Designing a minibinder for a Knr4/Smi1-like domain-containing protein

Target sequence: MNKNKLINLINENKEPDDFTGGVDERQINLVQDTLNLKLPESYKWFLSNYGSGGLFGVDILGIAKSNIATVIIETESYRNLGINDNLVVIEDIDEYAYCLDTSKMASNECPVIAWDKQTGLDDYNTAENFYEFLYQRLQDAKEAWEEDF

Starting binder sequence: MTEEEAREFARKGPGARLYVRLKRTAENHPELSRDEVIDQAVESFRLRYDVSEEDAREIVAGVYPLPPFAPR

In silico complex, binder last:
Amino acid sequence: MNKNKLINLINENKEPDDFTGGVDERQINLVQDTLNLKLPESYKWFLSNYGSGGLFGVDILGIAKSNIATVIIETESYRNLGINDNLVVIEDIDEYAYCLDTSKMASNECPVIAWDKQTGLDDYNTAENFYEFLYQRLQDAKEAWEEDF
Amino acid sequence: MTEEEAREFARKGPGARLYVRLKRTAENHPELSRDEVIDQAVESFRLRYDVSEEDAREIVAGVYPLPPFAPR
């Protein structure tokens, strides 16, 4: 079960200030209303428990400690670059962004894709849902982090 | 900010995210000057954290460029 593996990975590695802190349902509803879409339950769980941030240099967008909704700001910025209105930007890699594709929602979950900033093409090989995405993303980042640090 | 302080800041939390962003920008955009990379990182950092531009600029300049902590 990817959620339990993810929780264990975070708990084994997190330190103060890695995450900005969970937010209430009102703030989550504001994100959905502002972006005019429904978020998957896995990403809402992340917002509720962690807010934004990550481990090993991973920077998952959400709602920052200052109550700034970084997921809104970055998603709206990418909409100006041509990203589909059903995509939610959850991590900006520079050349591309990882996005939730809410147009493919099924059973309150949706895939994570990569949207290439230069070509505007989608790459659906990333993950079937946010739990799988974040677990794999953090595992990969941990390996890269240990080589640098 | 001293080099030692910058290294410790970059090991976790906001500093780790800043370090990775700076490294990625510098590597992917060799046409950008140091000042241009710093300017972009300051803007992004201030979006996420409630700090003055002066403080953000000092932090970002202190982290960029840090060598990896890999052994010699």

The target site combines acidic residues such as Glu15, Asp59, Asp94 and Asp148 with nonpolar patches at Ile68/Ile73 and Trp145/Phe149. Every structure and binding outcome here is computed rather than measured. Each mutant carries changes to the binder and is compared with the baseline, the best design so far.

1. Q: Loop residue Lys12 forms a salt bridge with target Glu15, while Arg24 in helix 2 rests on target Ile93 and Asp94, near the like-charged Arg137. How do lysine 12 to asparagine and arginine 24 to serine look for binding?

A: Very poor; predicted binding deteriorates sharply. No reliable placement emerges. Losing two long, positive side chains probably costs more than any relief from repulsion.

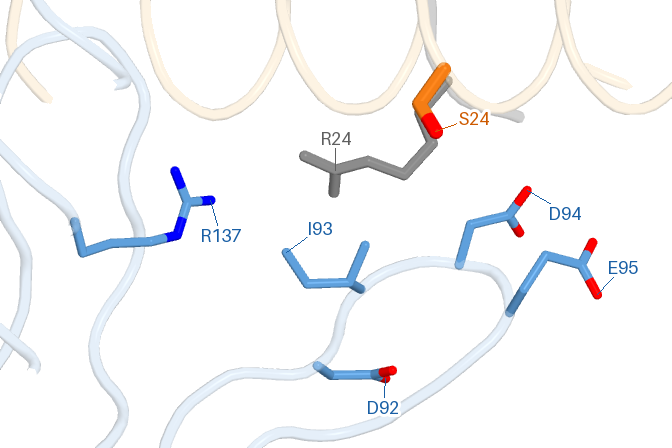
Arginine 24 to serine near target Ile93, Asp94 and Arg137, with the old side chain gray, the new one orange and target residues blue. Here and below, any dashes link polar atoms that lie close in one sampled model; the text goes by what most predictions agree on, which may be fewer bonds.

2. Q: Ala10 in helix 1 grazes target Trp145 and Phe149, and Asn28 in helix 2 hydrogen-bonds to target Glu95. Do alanine 10 to aspartate and asparagine 28 to tyrosine affect binding?

A: They seem to: predicted binding weakens greatly, and the binder's position becomes uncertain. Aspartate may suit the aromatic patch poorly, or tyrosine may be too bulky to preserve the hydrogen bond.

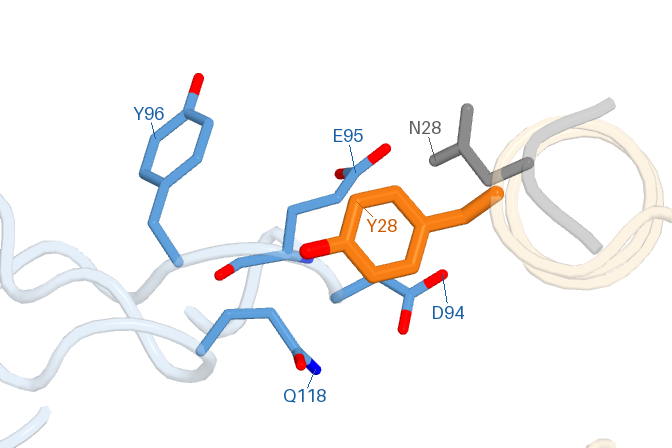
Asparagine 28 to tyrosine, overlaid on the baseline near target Asp94 and Glu95.

3. Q: Loop residue His29 hydrogen-bonds to target Asp94, and Leu47 in helix 3 lies against target Ile68 and Ile73. Do histidine 29 to arginine and leucine 47 to arginine leave affinity intact?

A: No, predicted affinity drops, with no dependable docking. Even on an acidic target, positive charge may be unwelcome where it displaces nonpolar packing.

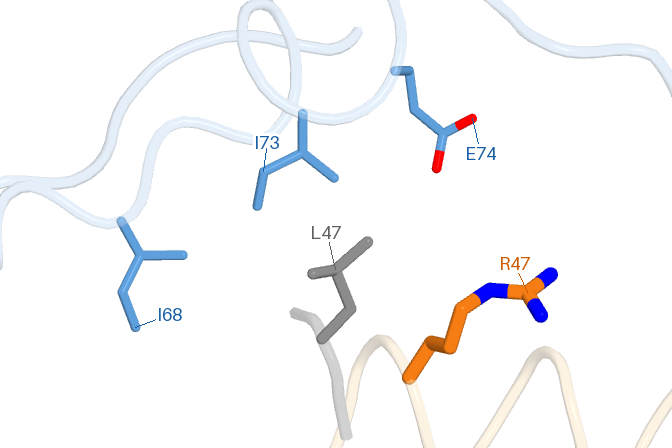
Leucine 47 to arginine beside target Ile68, Ile73 and Glu74.

4. Q: In helix 2, Arg17 hydrogen-bonds to the target backbone at Asp17, Asp18 and Gly54, and Tyr19 touches target Trp145 and Phe149. How do arginine 17 to tryptophan and tyrosine 19 to proline look?

A: Very poor; modelled binding falls steeply, and no convincing complex forms. Tryptophan cannot reproduce arginine's fan of hydrogen bonds, and proline may disrupt the helix.

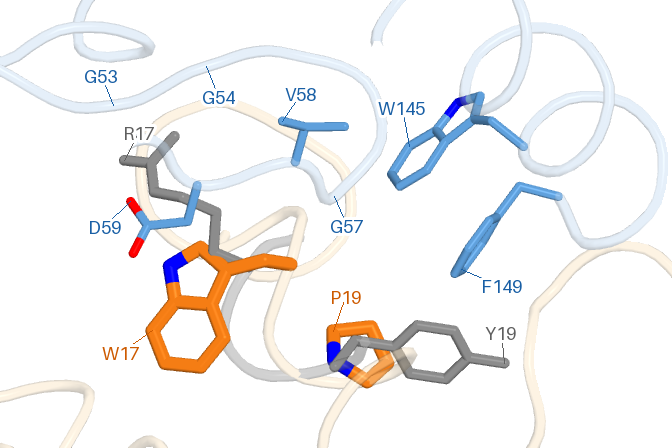
Arginine 17 to tryptophan and tyrosine 19 to proline, with target Gly54, Asp59, Trp145 and Phe149.

5. Q: Ala41 in helix 3 and Ala61 in helix 4 make no lasting target contact. Do alanine 41 to glycine and alanine 61 to glutamate affect binding?

A: They seem to: predicted binding improves, and this mutant becomes the baseline. Neither new residue engages the target, but binder Arg48 gains a backbone-to-backbone hydrogen bond with target Ser66. Any effect is presumably indirect.

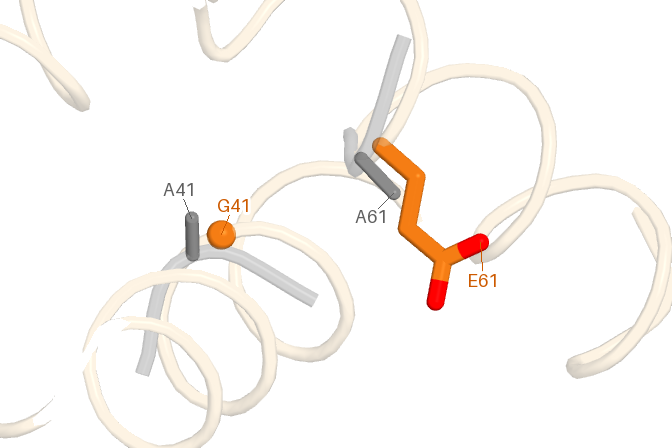
Alanine 41 to glycine and alanine 61 to glutamate, with no target residue close enough to draw.

6. Q: Leu47 now meets target Ile68, Thr70 and Ile73, its backbone bonding to Ser66, while loop residue Tyr49 leans on target Lys65. Do leucine 47 to methionine and tyrosine 49 to aspartate leave affinity intact?

A: No, predicted affinity drops sharply, and the placement is unreliable. Methionine keeps the nonpolar character, so perhaps leucine's branched shape matters, or perhaps the lost tyrosine ring is responsible.

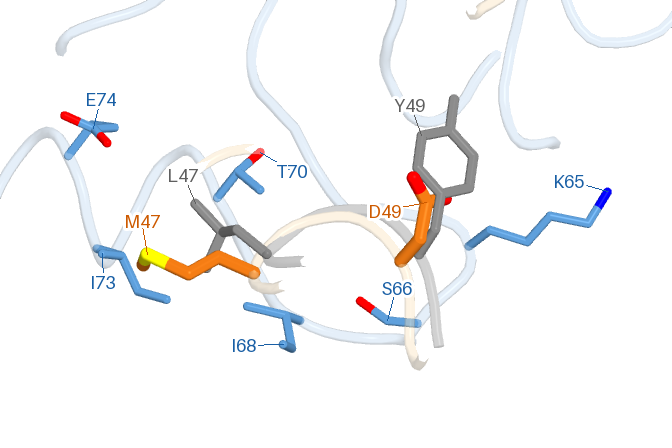
Leucine 47 to methionine and tyrosine 49 to aspartate, overlaid on the baseline near target Lys65, Ile68 and Ile73.

7. Q: Lys12 still pairs with target Glu15, and Leu47 covers the target's isoleucine patch. How do lysine 12 to alanine and leucine 47 to aspartate look?

A: Very poor; computed binding is far weaker, with no trustworthy arrangement. Alanine cannot form the salt bridge, and aspartate would probably be costly to bury against isoleucines.

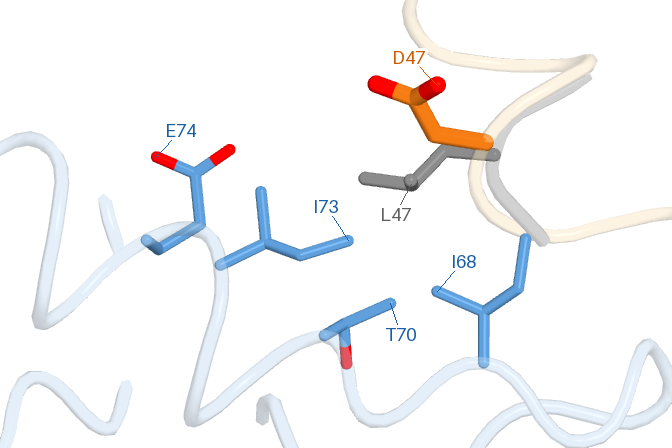
Leucine 47 to aspartate, overlaid on the baseline near target Ile68, Ile73 and Glu74.

8. Q: Tyr19 touches target Phe149. Arg48 in helix 3 forms a salt bridge with target Asp59 and contacts Ala64 and Ser66. Do tyrosine 19 to phenylalanine and arginine 48 to lysine affect binding?

A: They seem to: predicted binding weakens. Phe19 shifts to target Trp145. Lys48 keeps the salt bridge but trades Ala64 and Ser66 for target Thr70. Binder Leu47 loses target Ser66 and Ile68, and binder Lys23 loses target Asp148. Preserving charge and aromaticity is apparently not enough.

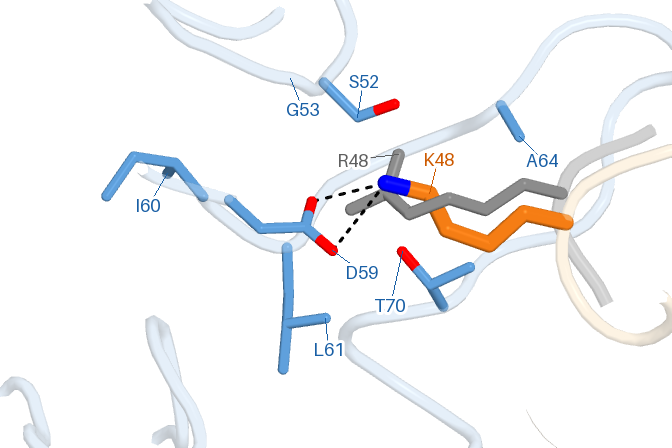
Arginine 48 to lysine among target Asp59, Ala64 and Thr70.

9. Q: In helix 2, Ala16 sits against target Trp145, and Lys23 pairs with target Asp148. Do alanine 16 to glycine and lysine 23 to arginine leave affinity intact?

A: No, expected affinity drops. Gly16 only brushes target Gly57 and Trp145, and Arg23 holds no stable contact. Thinner packing and the lost salt bridge could both contribute.

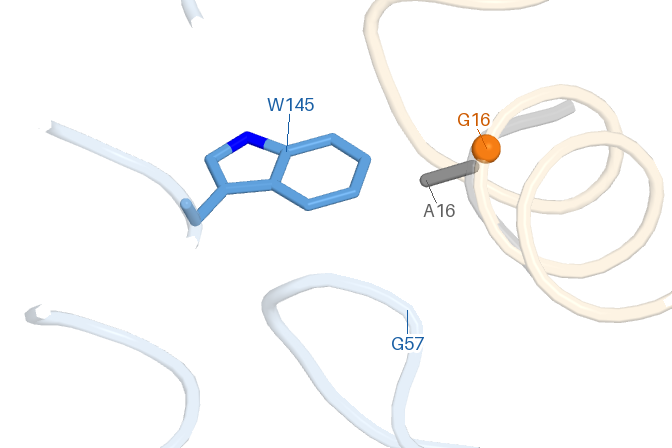
Alanine 16 to glycine beside target Gly57 and Trp145.

10. Q: Ala10 skims the target's aromatic pair, and Val20 in helix 2 nestles against target Gly57 and Trp145. How do alanine 10 to leucine and valine 20 to threonine look?

A: Very poor; predicted binding deteriorates greatly. Leu10 finds no partner and Thr20 scarcely reaches target Gly57. The salt bridges to target Glu15 and Asp148 vanish, as does binder Tyr19's contact with target Phe149. Extra bulk or a polar hydroxyl may unsettle this region.

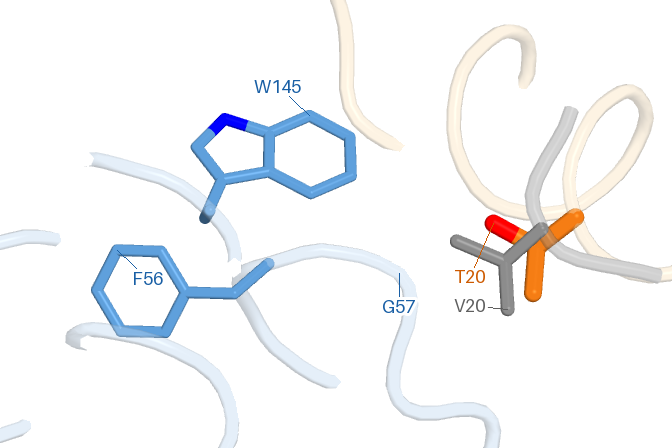
Valine 20 to threonine near target Phe56, Gly57 and Trp145.

11. Q: Glu43 and Ser44 in helix 3 have no consistent target contact. Do glutamate 43 to arginine and serine 44 to histidine affect binding?

A: They seem to: predicted binding improves, giving a new baseline. Arg43 forms a salt bridge with target Glu74, His44 grazes target Asp59, and binder Arg21 now pairs with target Asp92. The charge reversal plausibly turns repulsion into attraction, though histidine may also contribute.

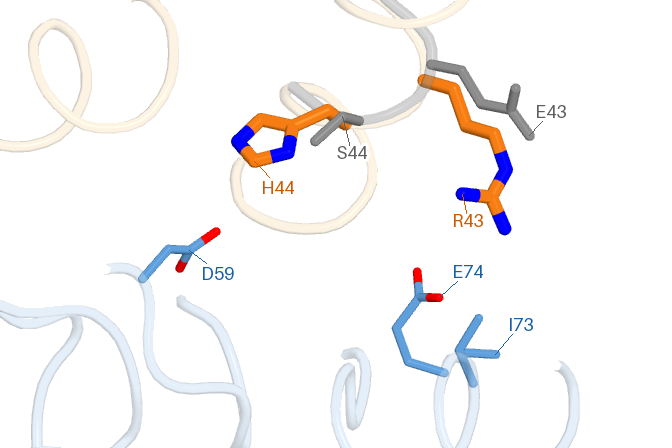
Glutamate 43 to arginine and serine 44 to histidine, with target Asp59, Ile73 and Glu74.

12. Q: Tyr49 rests on target Lys65, and Pro71 in the binder's tail brushes target Glu147 and Phe149. Do tyrosine 49 to histidine and proline 71 to serine leave affinity intact?

A: No, predicted affinity drops steeply. Neither new residue holds the target. Binder Arg11 and Arg17 gain salt bridges, but Arg17's bond to the backbone of target Asp17 is lost, as are some contacts with target Asp94. The added ion pairs apparently cannot compensate.

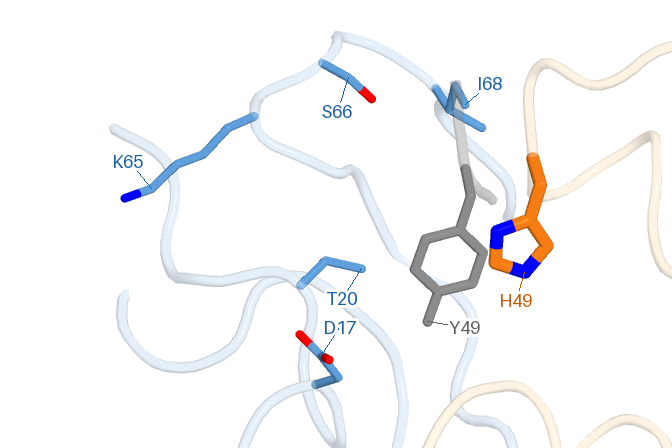
Tyrosine 49 to histidine near target Thr20, Lys65 and Ser66.

13. Q: Arg11 in helix 1 lies on target Phe149, which Pro71 touches lightly. How do arginine 11 to lysine and proline 71 to arginine look?

A: Unremarkable, with predicted binding about unchanged, so the baseline stays. Lys11 keeps the Phe149 contact, while Arg71 makes none. Proline seems dispensable, which casts suspicion on the tyrosine change in the previous mutant.

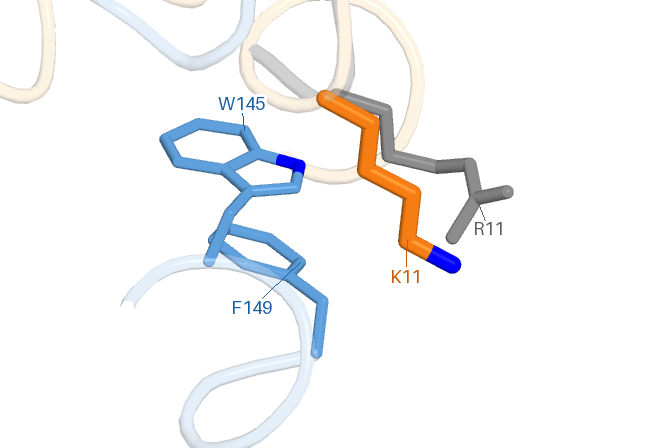
Arginine 11 to lysine beside target Trp145 and Phe149.

14. Q: Ala16 contacts target Trp145, and Ala70 in the tail just reaches target Phe149. Do alanine 16 to arginine and alanine 70 to arginine affect binding?

A: They seem to: predicted binding improves, and both enter the baseline. Arg16 lies across target Trp145 and Phe149 and pairs with Asp148. Arg70 hydrogen-bonds to the target backbone from Glu147 to Phe149. Binder Arg11 and Lys12 also engage target Trp145, while Val20 loses its contacts. Arginine likely suits this patch because it can both cover rings and reach carboxylates.

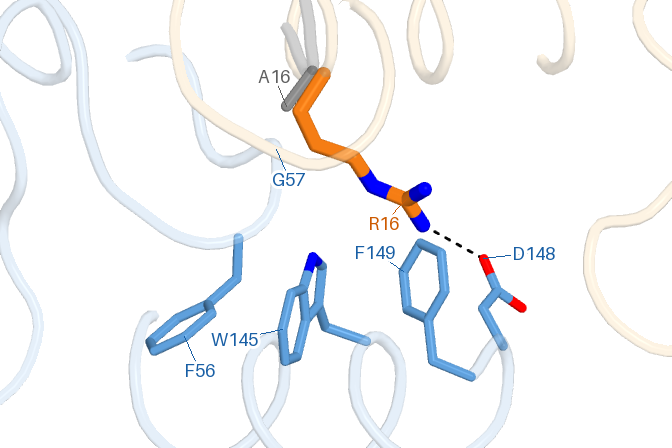
Alanine 16 to arginine beside target Trp145, Asp148 and Phe149.

15. Q: Tyr49 now rests on target Thr20, and Arg70 grips the target's terminal backbone. Do tyrosine 49 to lysine and arginine 70 to phenylalanine leave affinity intact?

A: No, predicted affinity drops greatly. The binder docks differently, with Phe70 against target Glu74 and Asp92 and Lys49 grazing target Asp148. Phenylalanine's side chain cannot donate hydrogen bonds, which may release the tail; losing tyrosine may matter too.

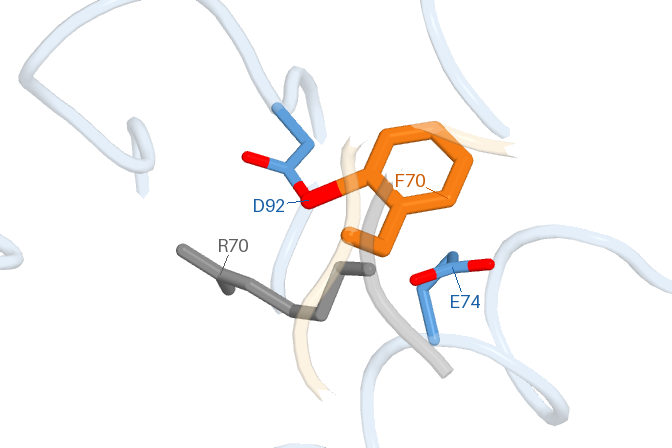
Arginine 70 to phenylalanine near target Glu74 and Asp92, with the two binders superimposed.

16. Q: In the tail, Phe69 meets target Phe149, and Arg70 bonds to the neighboring target backbone. How do phenylalanine 69 to proline and arginine 70 to lysine look?

A: Poor; predicted binding deteriorates. Neither new residue stays on the target. Binder Arg16 gains target Gly57, but His29 loses its packing on target Asp94. The tail may need the aromatic ring, arginine's multiple hydrogen-bond donors, or both.

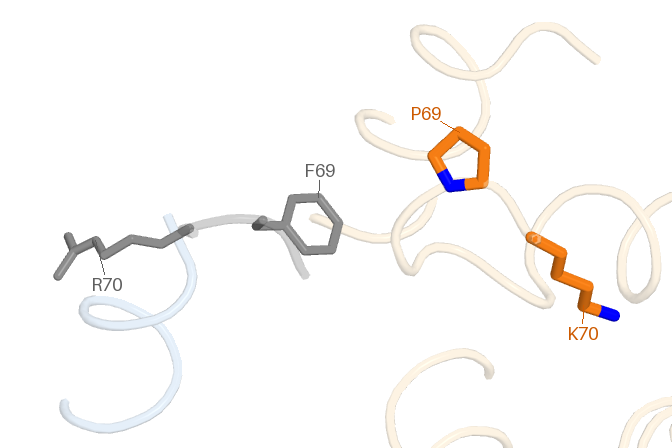
Phenylalanine 69 to proline and arginine 70 to lysine, with the binders superimposed and no target residue close enough to draw.

Mutant 14 is the best design overall, with a confidently modelled interface and far better predicted binding than the start. It carries Arg16, Gly41, Arg43, His44, Glu61 and Arg70.

Final binder sequence: MTEEEAREFARKGPGRRLYVRLKRTAENHPELSRDEVIDQGVRHFRLRYDVSEEDAREIVEGVYPLPPFRPR

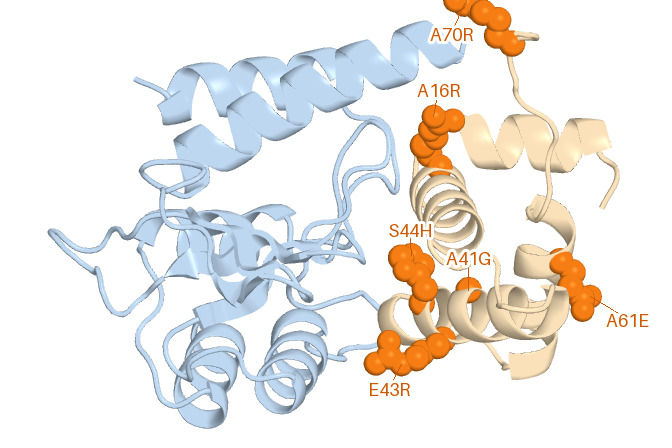
The final complex, with the target pale blue, the binder pale orange and the changed side chains as orange spheres.

What does this target want? Since the changes come in pairs, individual roles remain inferences. The predictions favor positive side chains facing its acids: binder Lys12, Arg16, Arg21, Arg43 and Arg48 meet target Glu15, Asp148, Asp92, Glu74 and Asp59, respectively. They favor arginine at binder positions 17 and 70 for bonding to the target backbone, and Arg24, Asn28 and His29 along target Ile93 to Glu95. For packing, they favor binder Leu47 on target Ile68, Tyr49 on Thr20, and Phe69 with arginine or lysine at position 11 on Phe149. They argue against charge at binder position 47, proline in helix 2, enlarging Ala10, replacing Tyr49, and assuming that lysine and arginine are always interchangeable.